Side-chain swaps in an antibody against a TlpA family disulfide reductase

The binder, an antibody Fv, covers a surface of several loops and adjoining helices on a TlpA family protein disulfide reductase from Sedimenticola. Every structure and outcome here comes from computer modelling and may not reflect real binding.

Target sequence: MQILKLLLLGLLLSLFSPAQGADLILPDLTGKDRALSEFRGKWVLINFWATWCPPCIEEMPELERFHAAHKDKDAMVVGVNMEDIELAELKEFVESMFISYPVLLAPSDGTTVLGRISALPTSLLISPQGELIERRIGSVTEEMIEQMIERHSNDLKQVKNSNN

Starting antibody: VH: EVQLQESGPGLVKPSETLSLTCTVSGFSLRSSIISWVRQPPGKGLEWLGVMLAKGLKAYNSVFKSRLTISKDNSKNQVSLKLSSVTAADTAVYYCARLERKLMSLAYWGQGTLVTVSS VL: DIVLTQSPDSLAVSLGERATINCRASESLLAYGQNYLHWFQQKPGQPPKLLIYRASNRASGIPDRFSGSGSRTDFTLTISSLQAEDVAVYYCHQSESQRWTFGGGTKVEIK

Computed backbone of the complex, before any changes:
């Protein structure tokens, strides 16, 4: 029973595997394709935003603080701009906001392998293994991101302890 | 010079589709946010909708089921379609451009009157 | 949706006197130190004209007799000395949410 359930789960993960899972490939501001798989080993907060979106702009300093505090260890931010905006204009905006995290460009139809984005801002929390863990519609703060990560890490630790 | 010009039929029959075009010049449509606003005769301004981002539109909830906004960058045109019209849809229709630095509708077309009548 | 309630519906003011128009929002329009409430003037047969953006900033070319104030949910447009060319309908507008809304308008006339 347990071995069969584990084999079926493994098979399901294989069926969803590289083209479906958390491997999001989008161009950055230089036109170079970046893959979500580049960031395996870290928590990744993928933030969908636009320059006209007041709550998106409001949260950017929070996202930058989180990114700066975590990027060299356990977590990072990746921004995805949802606008059909001139690249030079977007570069200038990002520079004016003092953002250091990577900013990528959404696909032309706004649909990604991680699903459809129906409102801005939207943040997706991706585990170090590349799994979509949590979706948040609306603004986030540095503290909220840390709490989301801690909550999931504690759940994983609790599962490990119960199996011992 | 930034310009917006609404165009379309002045008269539309009930139950048909109202179709309008906003033609722009003096700026890049591709990077611009254009909204539609209408004003029934003798009444206030009524926001209709906007194309906000790739695959993301926002519509007034009253009109959401009948309303389509689209953008054609190669023609410098934004389109409005409102299906199943009634006399209540008689109004002056405006297109307006968001100025990102102001976060407000700084540029407006002159408007076009659409009358819904048999 | 965020409802904007303007008061009064109409206002008659003597030439040279102060006109005051209020706009109340059903939800706060304050986001990261900015209020996304705007004021428009509309004269008969003309499109709306932006007067005040983000609560208190005059748009380019707007006379200094027009001023805006308020925060969060309560906003005021003031015309410090009404002139004949100020006879119009005035609208508040919010761009804080994805679904924008207008107030119902305030008609200003010479008494």
């Amino acid at each position: 029973m347990q071995i069969l359930k584990l084999l079926l789960l493994g098979l399901l993960l294989s069926l969803f595997s590289p083209a479906q899972g958390a491997d999001l490939i989008l161009p950055d501001l230089t036109g170079k394709d970046r893959a979500l798989s580049e960031f395996r080993g870290k928590w990744v907060l993928i933030n969908f935003w636009a320059t006209w979106c007041p709550p998106c702009i409001e949260e950017m300093p929070e996202l930058e603080r989180f990114h700066a505090a975590h990027k060299d260890k356990d977590a990072m931010v990746v921004g995805v701009n949802m606008e059909d905006i001139e690249l030079a204009e977007l570069k200038e905006f990002v520079e004016s906001m003092f953002i250091s995290y990577p900013v990528l460009l959404a696909p032309s139809d706004g649909t990604t392998v991680l699903g459809r984005i129906s409102a801005l801002p939207t943040s997706l929390l991706i585990s170090p293994q590349g799994e979509l863990i949590e979706r948040r519609i609306g603004s986030v703060t540095e503290e909220m991101i840390e709490q989301m990560i801690e909550r999931h890490s504690n759940d994983l630790k609790q599962v490990k302890n119960s199996n011992n | 010079e930034v310009q917006l010009q609404e165009s379309g039929p002045g008269l539309v029959k009930p139950s048909e589709t109202l179709s309008l075009t906003c033609t722009v010049s003096g700026f890049s449509l591709r990077s611009s946010i254009i909204s539609w606003v209408r004003q029934p005769p003798g009444k206030g301004l009524e926001w209709l909708g906007v194309m906000l981002a790739k695959g993301l539109k926002a519509y007034n909830s009253v009109f959401k089921s009948r309303l389509t906004i689209s953008k054609d960058n190669s023609k410098n045109q934004v389109s409005l379609k409102l299906s199943s019209v009634t006399a209540a849809d008689t109004a002056v229709y405006y297109c307006a451009r968001l100025e990102r630095k102001l976060m407000s509708l700084a540029y407006w077309g002159q408007g076009t009157l659409v009358t819904v009548s048999s | 949706d965020i409802v904007l309630t303007q008061s009064p519906d109409s206002l008659a003011v003597s030439l040279g006197e102060r006109a005051t128009i209020n706009c109340r929002a059903s939800e706060s329009l304050l986001a990261y130190g900015q209020n996304y409430l705007h004021w428009f003037q509309q004269k008969p047969g003309q499109p709306p004209k932006l007067l005040i953006y983000r609560a208190s900033n005059r748009a380019s070319g707007i006379p200094d007799r027009f001023s805006g104030s308020g925060s969060r949910t309560d906003f005021t447009l003031t015309i410090s000395s009404l002139q004949a060319e100020d006879v119009a309908v005035y609208y508040c507008h919010q761009s804080e949410s994805q679904r924008w809304t207008f107030g119902g308008g305030t008609k200003v006339e010479i008494k």

Residues are numbered sequentially along each chain, not by an antibody convention. On the target, Trp52 lies in a loop just ahead of helical Pro54 and Pro55. Other loops contribute Met82 to Ile85, Ala106 to Gly110 and Arg116 to Leu120. At the start, the heavy chain meets Trp52 and the acidic pair Glu83 and Asp84, while the light chain lies along the helix and reaches Ala119 and Leu120. Each trial makes one swap in the parent, meaning the best design so far.

Trial 1. With the starting design as the baseline, tryptophan in place of heavy-chain Leu98, in CDR-H3, raises predicted affinity. The leucine only grazes target Trp52, whereas the broad indole ring rests against it, probably filling underused space. CDR-H2 also adjusts: heavy-chain Leu56 joins the contact with Trp52, and hydrogen bonds to target Trp52 and Met82 are lost. The variant becomes the parent.

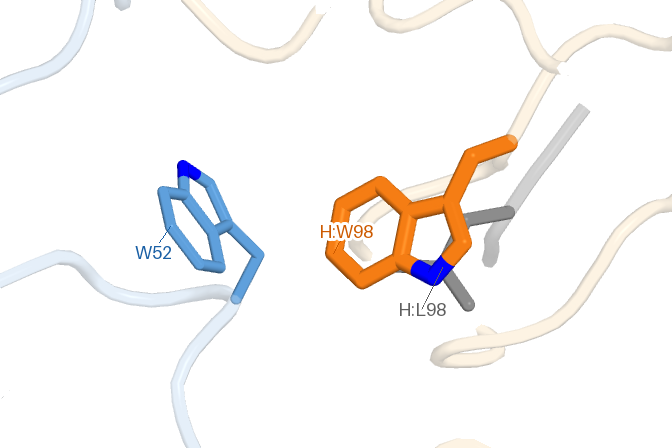
Tryptophan in place of heavy-chain Leu98 beside target Trp52, with the old side chain gray, the new one orange and target residues blue. The close-ups each come from a single predicted structure, whose polar contacts are dashed; the text counts only contacts that most of the models share.

Trial 2. The modelled effect of tryptophan in place of light-chain Tyr36, in CDR-L1, is strongly detrimental. The tyrosine sits against target Pro54, and the variant yields no reliable bound structure. The bulkier ring may not fit, but there are no trustworthy new contacts to confirm this. Tyr36 stays.

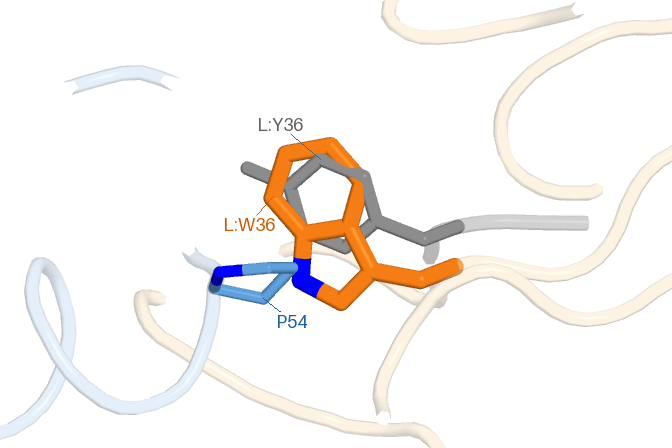
Tryptophan in place of light-chain Tyr36, with target Pro54.

Trial 3. Think of glutamate in place of heavy-chain Arg100, in CDR-H3, as a large downgrade to predicted binding. In the parent, the arginine just brushes target Thr51, Ile85 and Glu89, and the variant cannot be placed on the target with confidence. A plausible cause is repulsion, since the swap brings negative charge toward target Glu83 and Glu89. The arginine is kept.

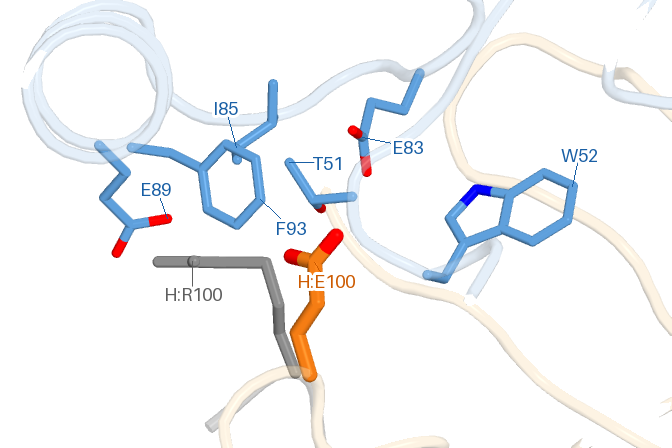
Glutamate in place of heavy-chain Arg100, laid onto the parent's pose near target Thr51, Trp52, Glu83, Ile85, Glu89 and Phe93.

Trial 4. Tyrosine in place of light-chain Glu96, in CDR-L3, computes as strongly positive for binding. The glutamate hardly reaches target Pro54 and Pro55, while the tyrosine lies against both. Proline rings pair well with aromatic faces and offer little to a carboxylate, which likely explains much of the gain. Heavy-chain Lys54 also gains a salt bridge with target Asp84, and light-chain Gln98 a hydrogen bond to the target's Ser118 backbone. Tyr96 is carried forward.

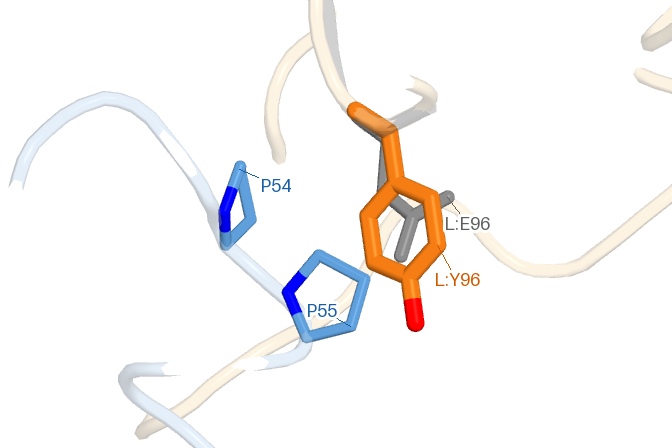
Tyrosine in place of light-chain Glu96, with target Pro54 and Pro55.

Trial 5. The variant with valine in place of light-chain Tyr96 is predicted to perform worse than the parent. Valine still touches target Pro54 but loses Pro55, and the bond from light-chain Gln98 to target Ser118 disappears. Being nonpolar seems insufficient here: the side chain apparently needs the breadth to cover both prolines. The tyrosine remains.

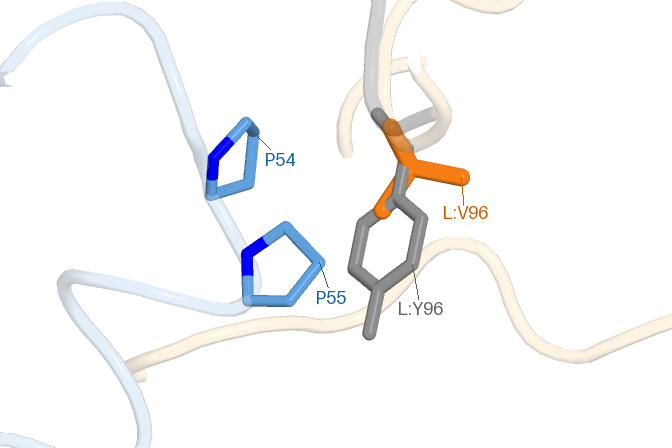
Valine in place of light-chain Tyr96, with target Pro54 and Pro55.

Trial 6. Versus the parent, the design with phenylalanine in place of heavy-chain Leu52, in CDR-H2, is expected to bind better. Both side chains contact target Trp52, so the advantage may come from a flat ring fitting the indole more closely. Nearby, heavy-chain Ala53 gains contact with target Asp84, and heavy-chain Lys54 gives up a backbone hydrogen bond with target Gly110. This becomes the new parent.

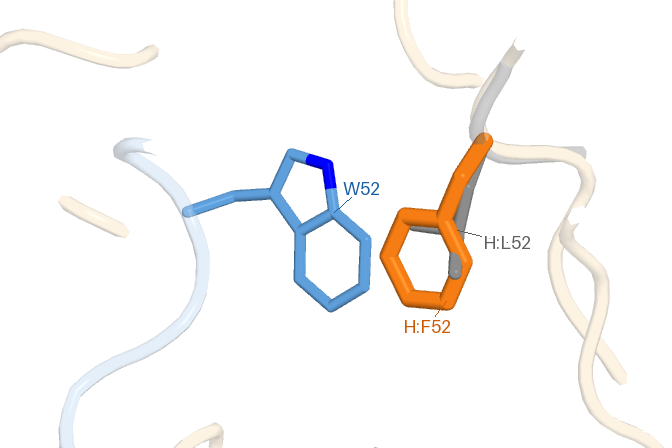
Phenylalanine in place of heavy-chain Leu52, with target Trp52.

Trial 7. Methionine in place of light-chain Gln98, in CDR-L3, keeps predicted affinity near baseline. Glutamine touches target Trp52 and hydrogen-bonds to the backbone of Ser118 and Leu120. Methionine keeps the Trp52 contact and trades those bonds for nonpolar contact with Ala119 and Leu120. The two ways of meeting this loop appear to be worth about the same, and the parent is unchanged.

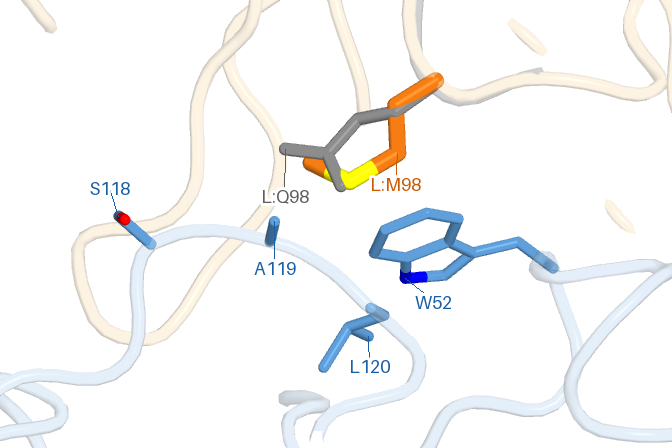
Methionine in place of light-chain Gln98, with target Trp52, Ser118, Ala119 and Leu120.

Trial 8. The computed effect of arginine in place of heavy-chain Ala53, in CDR-H2, is detrimental. Alanine nestles against target Glu83 and Asp84; arginine forms a salt bridge with Asp84 but loses Glu83. The long side chain may spoil a close fit, and an exposed ion pair often repays little of the cost of shedding water. Ala53 stays.

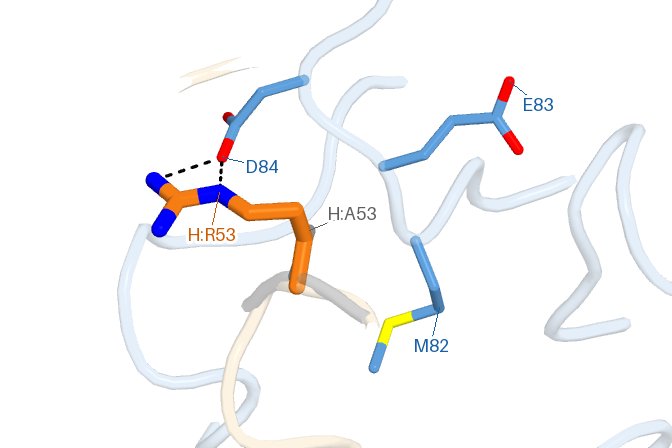
Arginine in place of heavy-chain Ala53, with target Met82, Glu83 and Asp84.

Trial 9. Think of phenylalanine in place of heavy-chain Met103, in CDR-H3, as a neutral swap for predicted binding. Both residues lie against target Trp52 and Pro54, and the ring also reaches Thr51. Flexible methionine presumably covers this nonpolar patch well enough already, so it is retained.

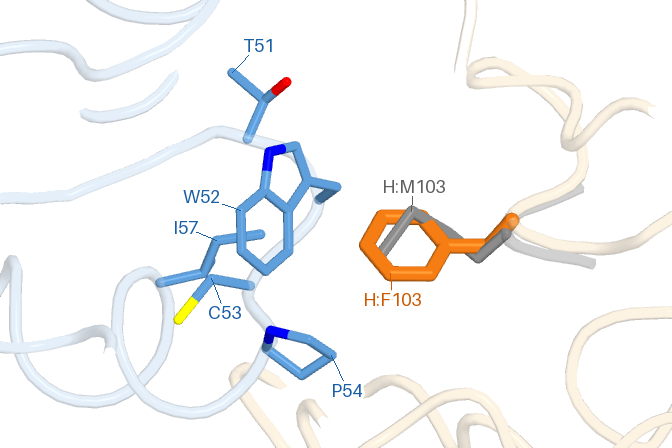
Phenylalanine in place of heavy-chain Met103, with target Thr51, Trp52, Cys53, Pro54 and Ile57.

Trial 10. Phenylalanine in place of heavy-chain Lys54, in CDR-H2, comes out negative for modelled binding. Lysine runs along target Met82, Glu83, Ala106 and Ser108, forming a salt bridge with Asp84 and a hydrogen bond to the Ala106 backbone. The ring touches all of these and Pro107, but can make neither polar bond, which suggests the charged tip matters. Heavy-chain Ala53 also loses its contacts, and heavy-chain Arg100 its salt bridge with target Glu89. The lysine is kept.

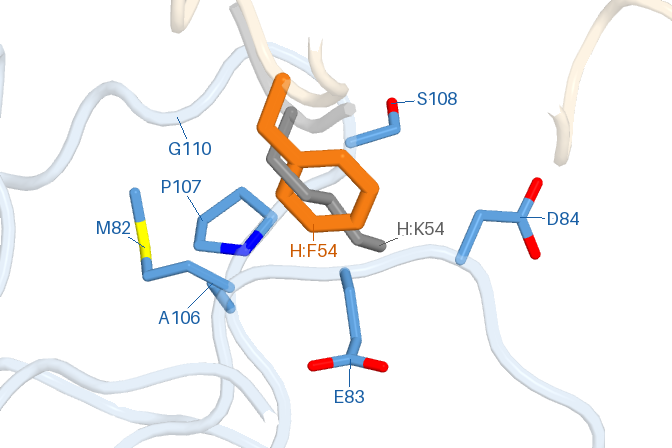
Phenylalanine in place of heavy-chain Lys54, with target Met82, Glu83, Asp84, Ala106, Pro107, Ser108 and Gly110.

Trial 11. The variant with histidine in place of light-chain Tyr32, in CDR-L1, is predicted to perform on par with the parent. The smaller ring loses target Pro61 but still meets Ile57 and Met97, and the backbone hydrogen bond to target Glu58 survives. The Pro61 contact therefore seems dispensable. The parent keeps its tyrosine.

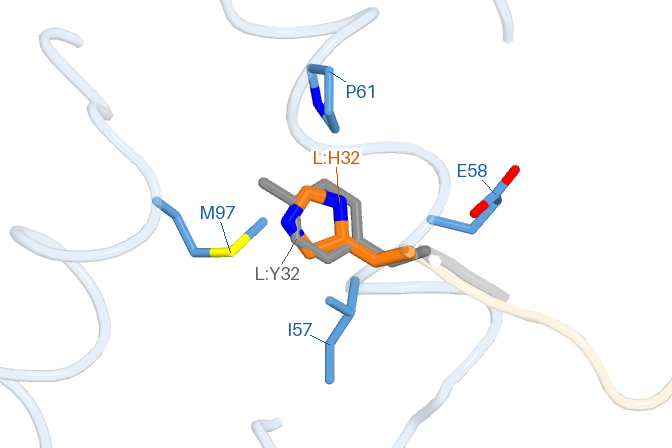
Histidine in place of light-chain Tyr32, with target Ile57, Glu58, Pro61 and Met97.

Trial 12. With lysine in place of heavy-chain Arg30, in CDR-H1, the antibody is expected to bind about as well as the parent. The arginine by now only skims target Asp84, whereas lysine forms a salt bridge with it. Meanwhile, the bridge between heavy-chain Arg100 and target Glu89 is lost. The changes may cancel, or both may count for little. The swap is not adopted.

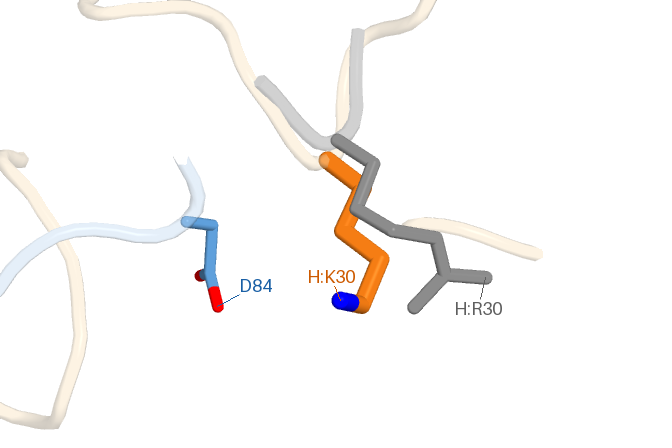
Lysine in place of heavy-chain Arg30, with target Asp84.

Trial 13. Lysine in place of heavy-chain Arg100 lowers predicted affinity. It preserves the salt bridge with target Glu89 and adds a hydrogen bond to Thr51, but loses arginine's close packing against Ile85 and Glu89. Light-chain Gln98 also exchanges its bond to target Ser118 for contact with Ala119. Together with the glutamate trial, this suggests that the site prefers both positive charge and arginine's broad, flat end group. Arg100 stays.

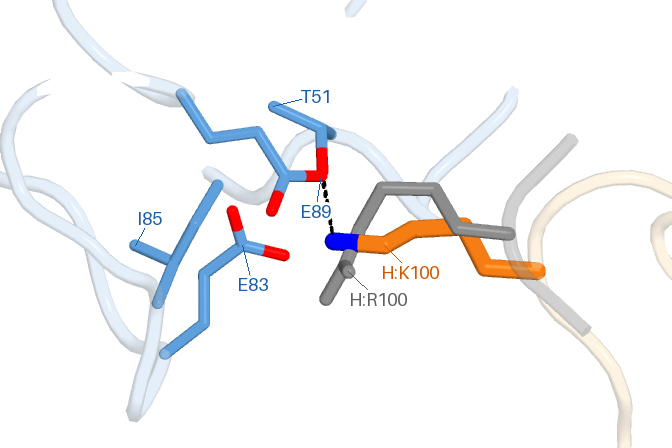
Lysine in place of heavy-chain Arg100, with target Thr51, Glu83, Ile85 and Glu89.

Trial 14. The modelled effect of serine in place of heavy-chain Ala53 is neutral. Serine keeps the contacts with target Glu83 and Asp84 and adds a hydrogen bond to the Met82 backbone, which may merely replace one with water. Set beside the arginine result, this points to small size as the main requirement. The alanine remains.

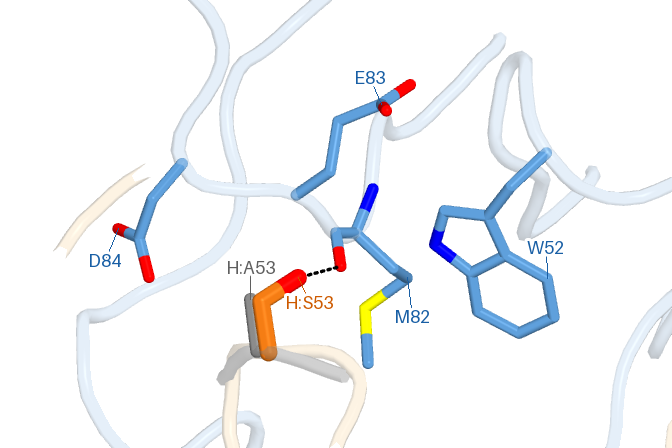
Serine in place of heavy-chain Ala53, with target Trp52, Met82, Glu83 and Asp84.

The best design overall comes from trial 6 and carries heavy-chain Trp98, light-chain Tyr96 and heavy-chain Phe52. Its interface is modelled with confidence, and it is predicted to bind far better than the starting antibody.

Final antibody: VH: EVQLQESGPGLVKPSETLSLTCTVSGFSLRSSIISWVRQPPGKGLEWLGVMFAKGLKAYNSVFKSRLTISKDNSKNQVSLKLSSVTAADTAVYYCARWERKLMSLAYWGQGTLVTVSS VL: DIVLTQSPDSLAVSLGERATINCRASESLLAYGQNYLHWFQQKPGQPPKLLIYRASNRASGIPDRFSGSGSRTDFTLTISSLQAEDVAVYYCHQSYSQRWTFGGGTKVEIK

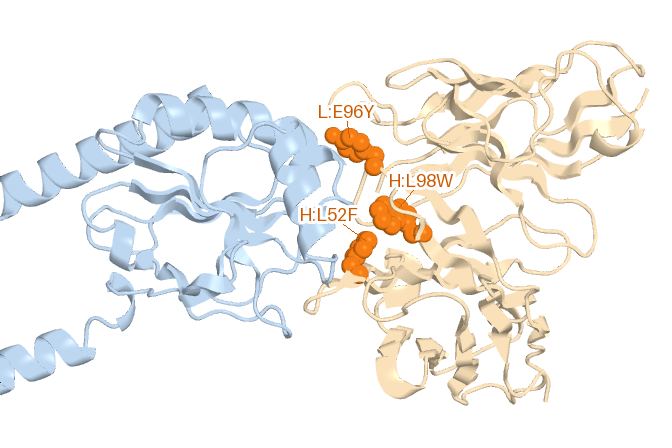
The whole final complex, with the target pale blue, the binder pale orange and the side chains that differ from the start as orange spheres.

On this target, the predictions favor aromatic cover over Trp52 and the two prolines: tryptophan at heavy-chain 98 and phenylalanine at heavy-chain 52 for the former, and tyrosine at light-chain 96 spanning Pro54 and Pro55. Toward the target's acidic patches, they favor lysine at heavy-chain 54 and arginine at heavy-chain 100, with a small residue at heavy-chain 53. Light-chain 36 is best left as tyrosine, while heavy-chain 30 and 103 and light-chain 32 and 98 accept the similarly sized alternatives tried without gain. The predictions argue against extra bulk at light-chain 36 or heavy-chain 53, an acidic or short side chain at light-chain 96, a nonpolar ring at heavy-chain 54, and lysine or especially glutamate at heavy-chain 100.